The nanobody studied here covers a patch of the Fe-S cluster protector protein from Nitrospirales made of a cysteine-bearing loop near the N terminus, a short stretch of helix and a loop near the C terminus. All structures and binding outcomes are computational predictions, and none comes from an assay. Residues are numbered sequentially along each chain, without an antibody numbering scheme.

Target sequence: MAMELCSKCGKPGEPVEEPLYMGKIEPLIKANVCLPCWTEWTNMRVMVINELRLNLGDPSGREQLKQQMWTFLNLPKDE

Starting nanobody sequence: EVQLVESGGGLVQPGGSLRLSCAASGVTSSSYAMGWFRQAPGKGREFVATHLTVNGLGRTNYADSVKGRFTISRDNAGNSVYLQMNSLRAEDTAVYYCLFKDFWLVSDNEKYSYWGQGTQVTVSS

Predicted starting complex, target first:
Amino acid sequence: MAMELCSKCGKPGEPVEEPLYMGKIEPLIKANVCLPCWTEWTNMRVMVINELRLNLGDPSGREQLKQQMWTFLNLPKDE
Amino acid sequence: EVQLVESGGGLVQPGGSLRLSCAASGVTSSSYAMGWFRQAPGKGREFVATHLTVNGLGRTNYADSVKGRFTISRDNAGNSVYLQMNSLRAEDTAVYYCLFKDFWLVSDNEKYSYWGQGTQVTVSS
Repeated sequence: MAMELCSKCGKPGEPVEEPLYMGKIEPLIKANVCLPCWTEWTNMRVMVINELRLNLGDPSGREQLKQQMWTFLNLPKDE
Repeated sequence: EVQLVESGGGLVQPGGSLRLSCAASGVTSSSYAMGWFRQAPGKGREFVATHLTVNGLGRTNYADSVKGRFTISRDNAGNSVYLQMNSLRAEDTAVYYCLFKDFWLVSDNEKYSYWGQGTQVTVSS
């Protein structure tokens, strides 16, 4: 079923159906982000890691990547 | 629970204008969208325009078919949105529905989206 509105693009879109392995935040992503916008994030993710020189073996690097994703996808921040 | 009241529909000639309103009550979220979808006879419901407020920032989006002719706006004092429809065409004839979507709600026990009852817009000579 198409989602009514995506938080990023503000338009209806195909939902993300495949597992994301994002733990507790995965339901929020799937409820609010359409597949095209998620795909844009996956492409942007590579550049964010390179530009910020993130070490994903380190918790602080993973947290910083999550914060960039949150902002990019326009997700509510009180969580 | 969120309740939506739409108004402003009517009959108008091609090239004319109408302004739709949707007032929301019972809103408790600070991150939500309100917007407009429409349904012409024999067709599915189609996206028209949205106003999103997330983390205190507002954005607007439009279907390509209405860009430059329709403008969505929000009343900051209330939880109301408006759709100014200019340069109306016969193909804009439809029932227009207001949508409210709460971006915080992820539980099956809570509604994520609320729809108005619809208001008829007819563009005819």

At the outset, the binder's framework and CDR2 lie along the target's N-terminal loop, from L5 to P12, and CDR2 also reaches N74 to K77. CDR3 spans both loops and the target's helical residues L28, A31 and N32. Each mutant is made from, and compared with, the working design, meaning the best so far.

The first mutant, S31D with F103G and W104S, is predicted to diminish binding sharply. No reliable pose emerges. The binder loses two aromatic side chains, F103 against target S7, N32 and P76, and W104 along target P76 to E79. Removing so much surface at once may be responsible, though no substitution is isolated.

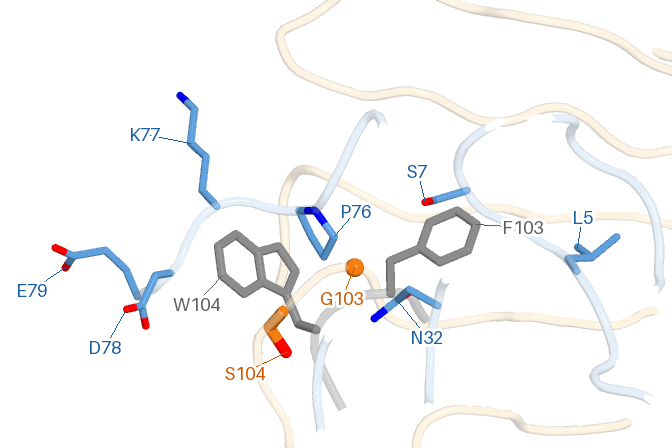
F103G and W104S near target N32 and P76 to E79, with old side chains gray, new ones orange and target residues blue. Here and below, any dashes link polar atoms that lie close in one sampled model; the discussion ignores those that don't recur across predictions.

With V54W, R59L and F103G, the modelled interface deteriorates severely. Again the pose is uncertain. Binder V54 had touched target N74, and R59 had hydrogen-bonded to the backbone of target K8. The shared F103G is a suspect, since glycine leaves no side chain to fill the space.

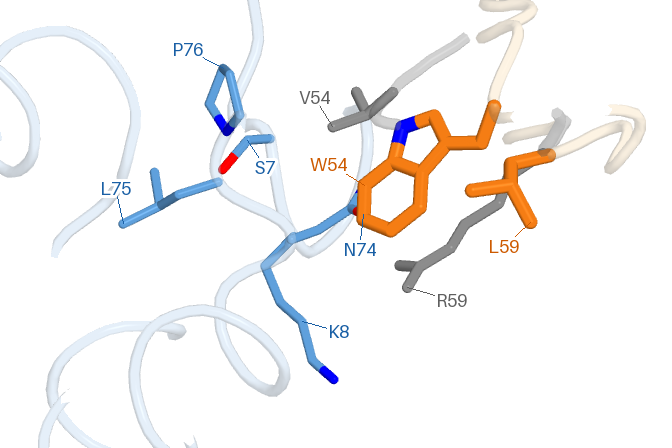
V54W and R59L, laid onto the earlier design's pose, near target K8 and N74.

F103Q with V106N is predicted to diminish binding. Glutamine keeps the backbone hydrogen bond to target N32 but loses S7, while asparagine gives up the contacts with target L28 and A31. Polar amides may be poor replacements for these hydrophobic side chains.

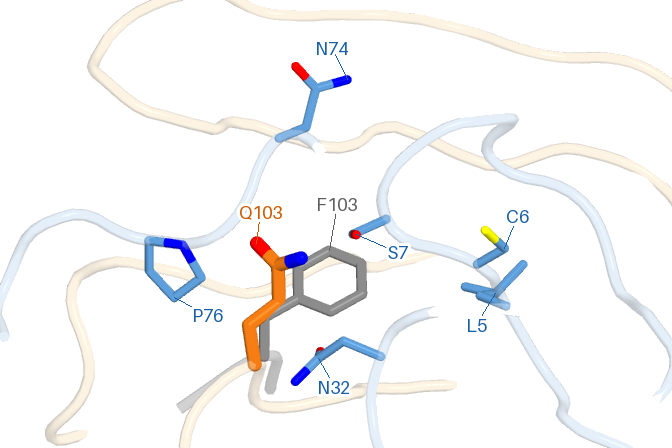
F103Q among target S7, N32 and P76.

The single substitution S31N is predicted to boost binding. Serine only grazed target P76, whereas the longer asparagine rests against its ring, which plausibly explains the gain. This mutant becomes the working design.

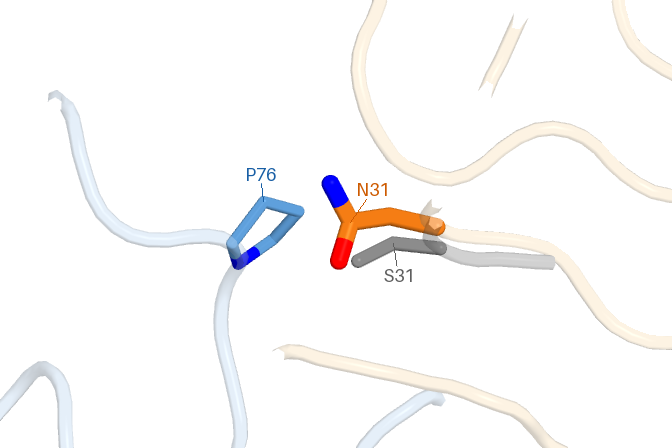
S31N beside target P76.

When L52R is paired with L105G, the modelled interface deteriorates. Arginine trades leucine's nonpolar contact with target S7 for hydrogen bonds to the backbone of S7 and K8, but binder F37, N55 and F103 each lose a contact. L105 had only brushed target L28, so any cost of glycine may lie in a looser CDR3.

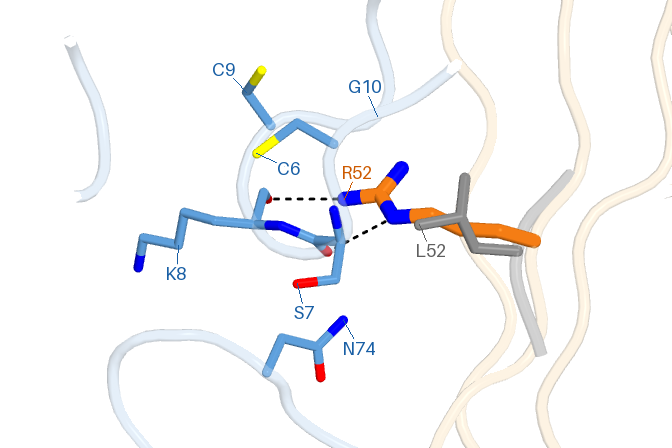
L52R beside target S7, K8 and G10.

V54G with V106A is predicted to diminish binding greatly. Glycine nearly loses target N74, and alanine no longer reaches the helix. Binder N31 gains hydrogen bonds to target N74, but binder N55 loses those to the backbone of L75 and K77, suggesting that CDR2 has slipped from its anchorage.

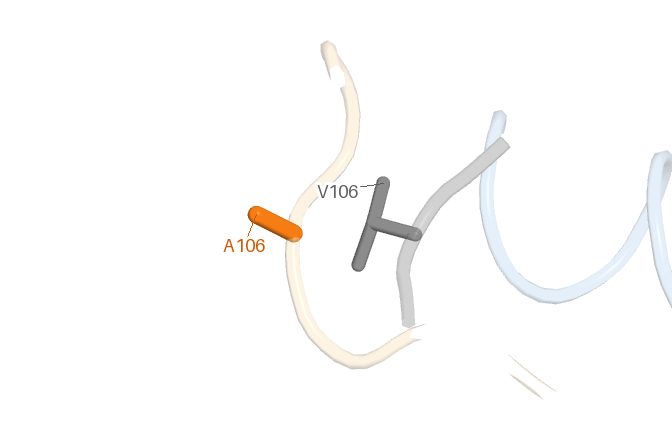
V106A, with the old binder laid onto the new pose and no target residue close enough to draw.

The modelled interface improves with V106T and Y112Q. Tyrosine had no lasting partner, whereas glutamine hydrogen-bonds to target N32, whose amide can both donate and accept. Threonine makes no persistent contact but retains valine's branched shape. The new bond is the likelier cause, although the two are not separated, and both enter the working design.

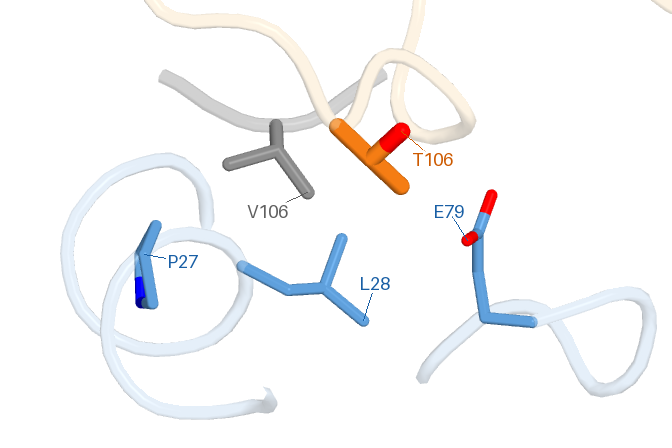
V106T near target P27 and L28.

L52R together with S113V leaves predicted binding essentially unchanged. Arginine again bonds to the backbone of target S7 and K8, while valine replaces a hydrogen bond to target E4 with a nonpolar contact. Arginine thus seems tolerable, casting suspicion on L105G in the earlier pair. Neither substitution is adopted here.

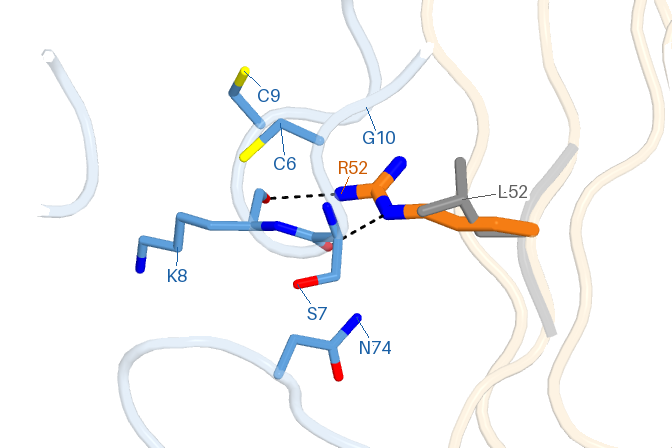
L52R near target S7, K8 and G10.

A33G, W104S and S113V together are predicted to boost binding. Valine again leans on target E4, position 33 remains marginal to target L5, and binder T50 gains a hydrogen bond to the backbone of target G10. Serine gives up tryptophan's contacts with target P76, D78 and E79, so that large ring is dispensable in this setting. The contacts do not clearly explain the gain, and all three substitutions are carried forward.

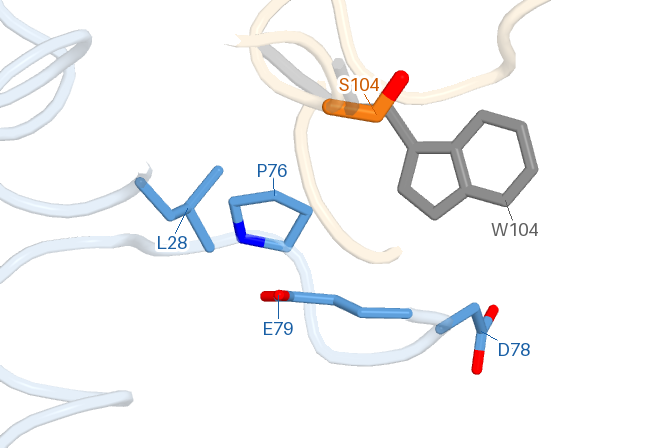
W104S near target L28, P76, D78 and E79.

With R59D and F103L, the modelled interface holds steady. Aspartate removes a positive charge near target K8 but finds no partner. Leucine keeps the contact and backbone bond with target N32 while losing L5, S7 and P76, so a smaller hydrophobic residue may suffice. The working design stays as it is.

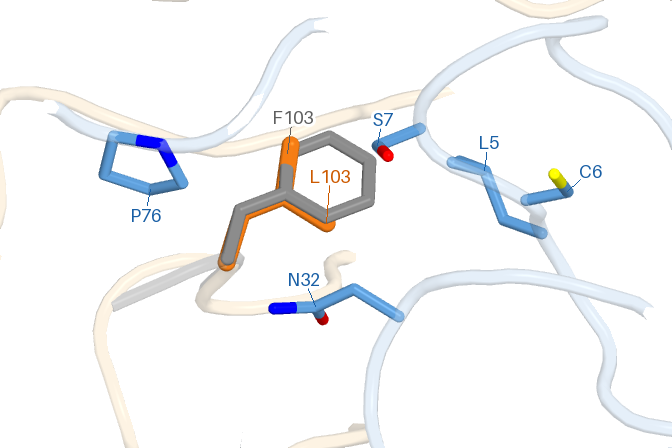
F103L among target L5, S7, N32 and P76.

The mutant N55Y, R59Y and S104A is predicted to diminish binding. Asparagine had bonded to the backbone of both target L75 and K77, and tyrosine keeps only the K77 bond. Binder Y59 makes no stable contact, and A104 meets target P76. The lost bond is a plausible cause, since a bulky ring cannot reproduce the geometry of a short amide.

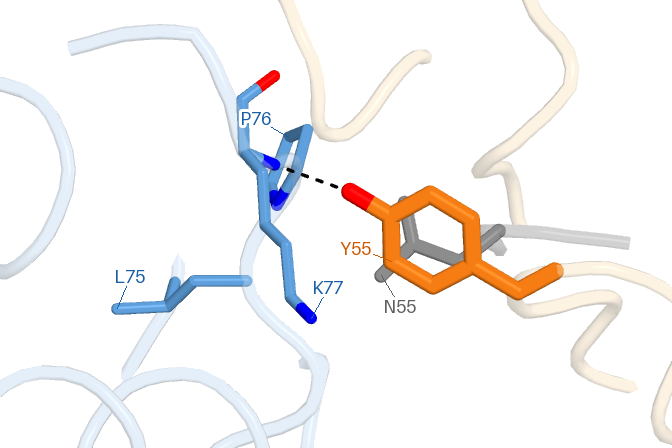
N55Y against target L75, P76 and K77.

The modelled interface deteriorates markedly with F103W, T106A and S107G. Tryptophan keeps all of phenylalanine's contacts and adds target C6, but positions 106 and 107 lose touch with target P27 and A31. Alanine at 106 has now accompanied two large losses, hinting that this part of CDR3 needs more bulk, though crowding by tryptophan cannot be excluded.

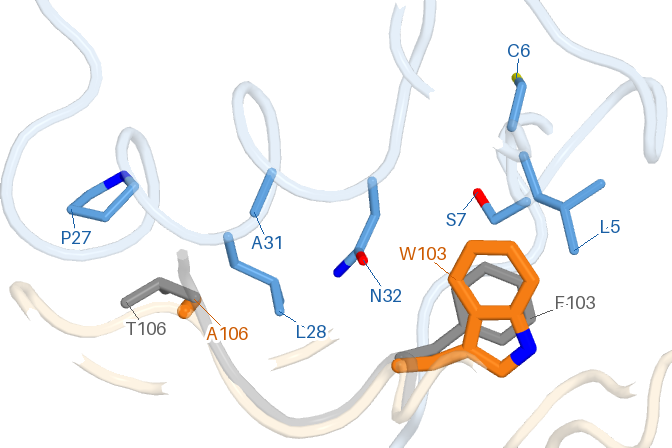
F103W and T106A near target C6, P27, A31 and N32.

R59S, F103M and S104V make little difference to predicted binding and are set aside. Methionine retains target S7 and N32, valine meets target P76, and serine drops both the contact with target N74 and the like charge near K8. A flexible hydrophobic chain appears adequate at position 103.

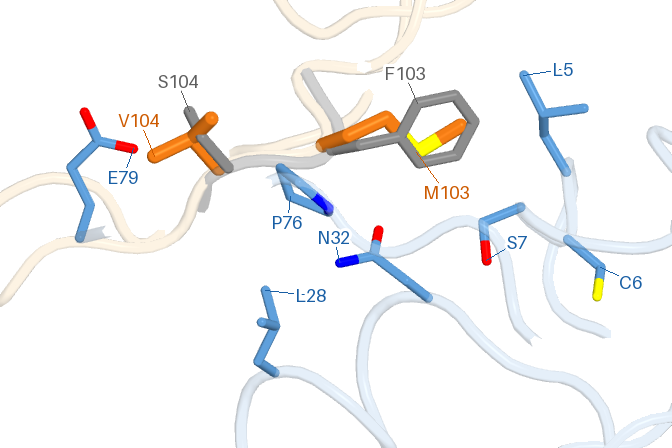
F103M and S104V near target S7, N32 and P76.

F103S combined with L105N is predicted to diminish binding. Serine only skims the target, asparagine loses leucine's light contact with the helix, and both the backbone of position 103 and binder Q112 lose their hydrogen bonds to target N32. Hydrophobic bulk here may hold CDR3 in position for those bonds.

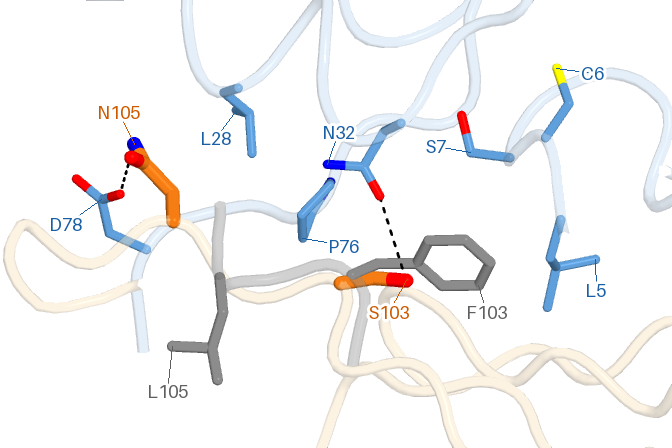
F103S and L105N near target L28, N32 and P76.

V54L alone leaves the modelled interface about as good as before. Leucine keeps target N74 and reaches S7, while binder F103 loses target P76. The extra carbon seems to fit without net benefit, and valine is retained.

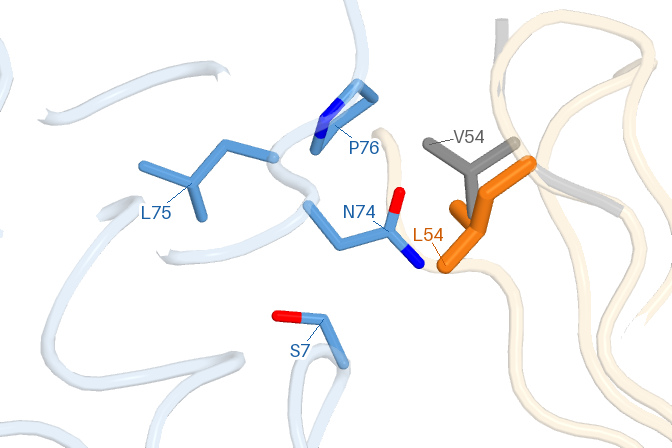
V54L near target S7 and N74.

With S104V, Q112I and V113S, the modelled interface deteriorates. Isoleucine cannot make glutamine's hydrogen bond to target N32, and the backbone bond to that residue shifts from binder F103 to V104. Serine regains its bond to target E4. As V104 and S113 have each been tolerated before, the loss of Q112 is the most likely cause.

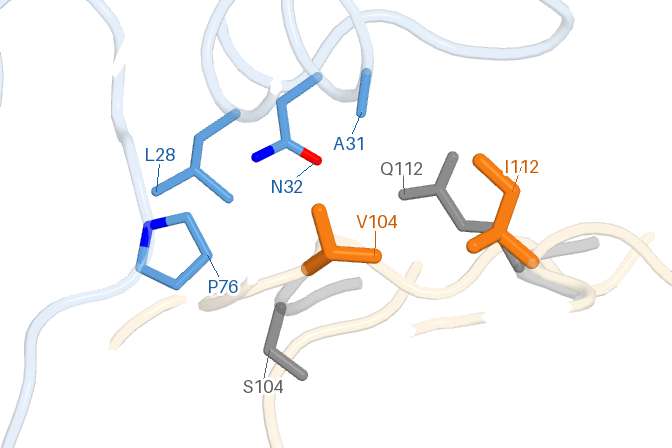
S104V and Q112I near target A31 and N32.

Predicted binding is much the same with R59D, F103L and T106I, which are not kept. The first two behave as before, and isoleucine lightly touches target P27 and L28. Like valine and threonine, it branches close to the backbone, a shape that may suit position 106.

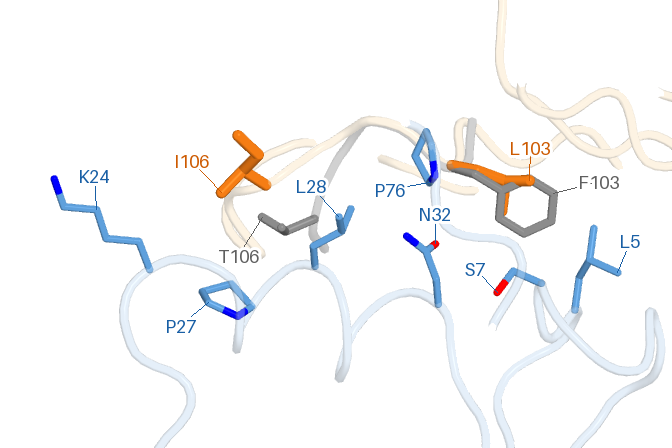
F103L and T106I near target P27, L28 and N32.

On its own, K101Y is predicted to diminish binding strongly. Lysine had hydrogen-bonded to the backbone of both target L5 and A31, bridging loop and helix. Tyrosine keeps the A31 bond and lies against target E4 and L5, but the L5 bond disappears, as do the contacts of binder L99 and T106. A slender chain with an amino tip probably fits between these backbones better than a rigid ring.

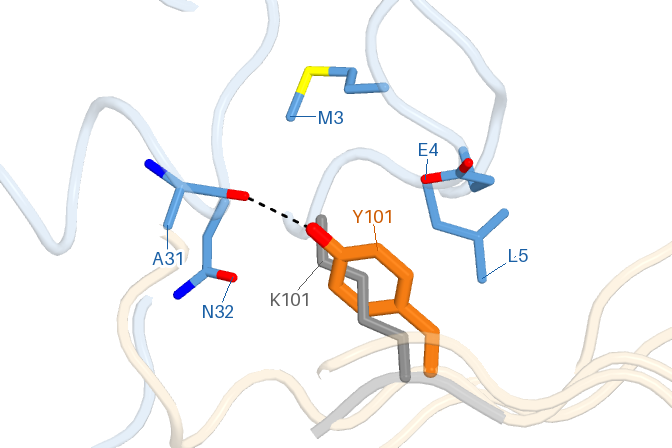
K101Y among target E4, L5 and A31.

R59G with S107H has no appreciable effect on the modelled interface. Neither new residue holds a contact, and arginine's lost touch on target N74 may be offset by less repulsion from K8. The working design is unchanged.

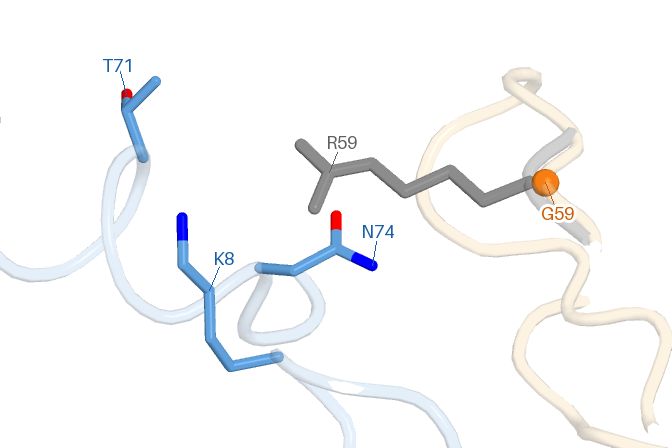
R59G near target K8 and N74.

The best design overall carries S31N, A33G, W104S, V106T, Y112Q and S113V. It is predicted to bind far better than the starting nanobody, and its interface is modelled with confidence.

Final nanobody sequence: EVQLVESGGGLVQPGGSLRLSCAASGVTSSNYGMGWFRQAPGKGREFVATHLTVNGLGRTNYADSVKGRFTISRDNAGNSVYLQMNSLRAEDTAVYYCLFKDFSLTSDNEKQVYWGQGTQVTVSS

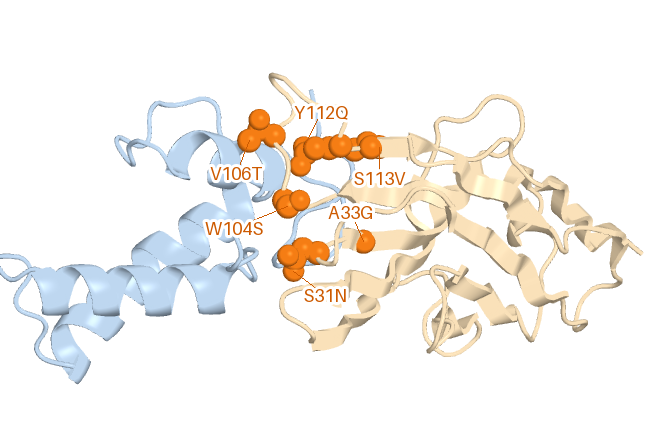
The final complex, with the target pale blue, the binder pale orange and side chains that differ from the start as orange spheres.

Against this target, the predictions favor a binder that hydrogen-bonds to exposed backbone and surrounds those bonds with nonpolar contacts. The clearest requirement is binder K101, bridging target L5 and A31. Short amides appear well suited at binder position 55, facing the backbone of target L75 and K77, and at 31, against P76. Target N32 is best met by glutamine at 112 and by the backbone of a hydrophobic residue at 103, whether phenylalanine, leucine or methionine. Binder F37, F47, T50 and N61 cover the N-terminal loop, although they were never varied.

The predictions also favor valine or leucine at binder position 54, leucine at 105 and a branched residue at 106, while 59 and 104 accept several side chains. They argue most directly against tyrosine at 101. On the weaker evidence of combined substitutions, they also discourage tyrosine at 55, glycine or polar residues at 103 and 105, alanine at 106 and a nonpolar replacement for Q112.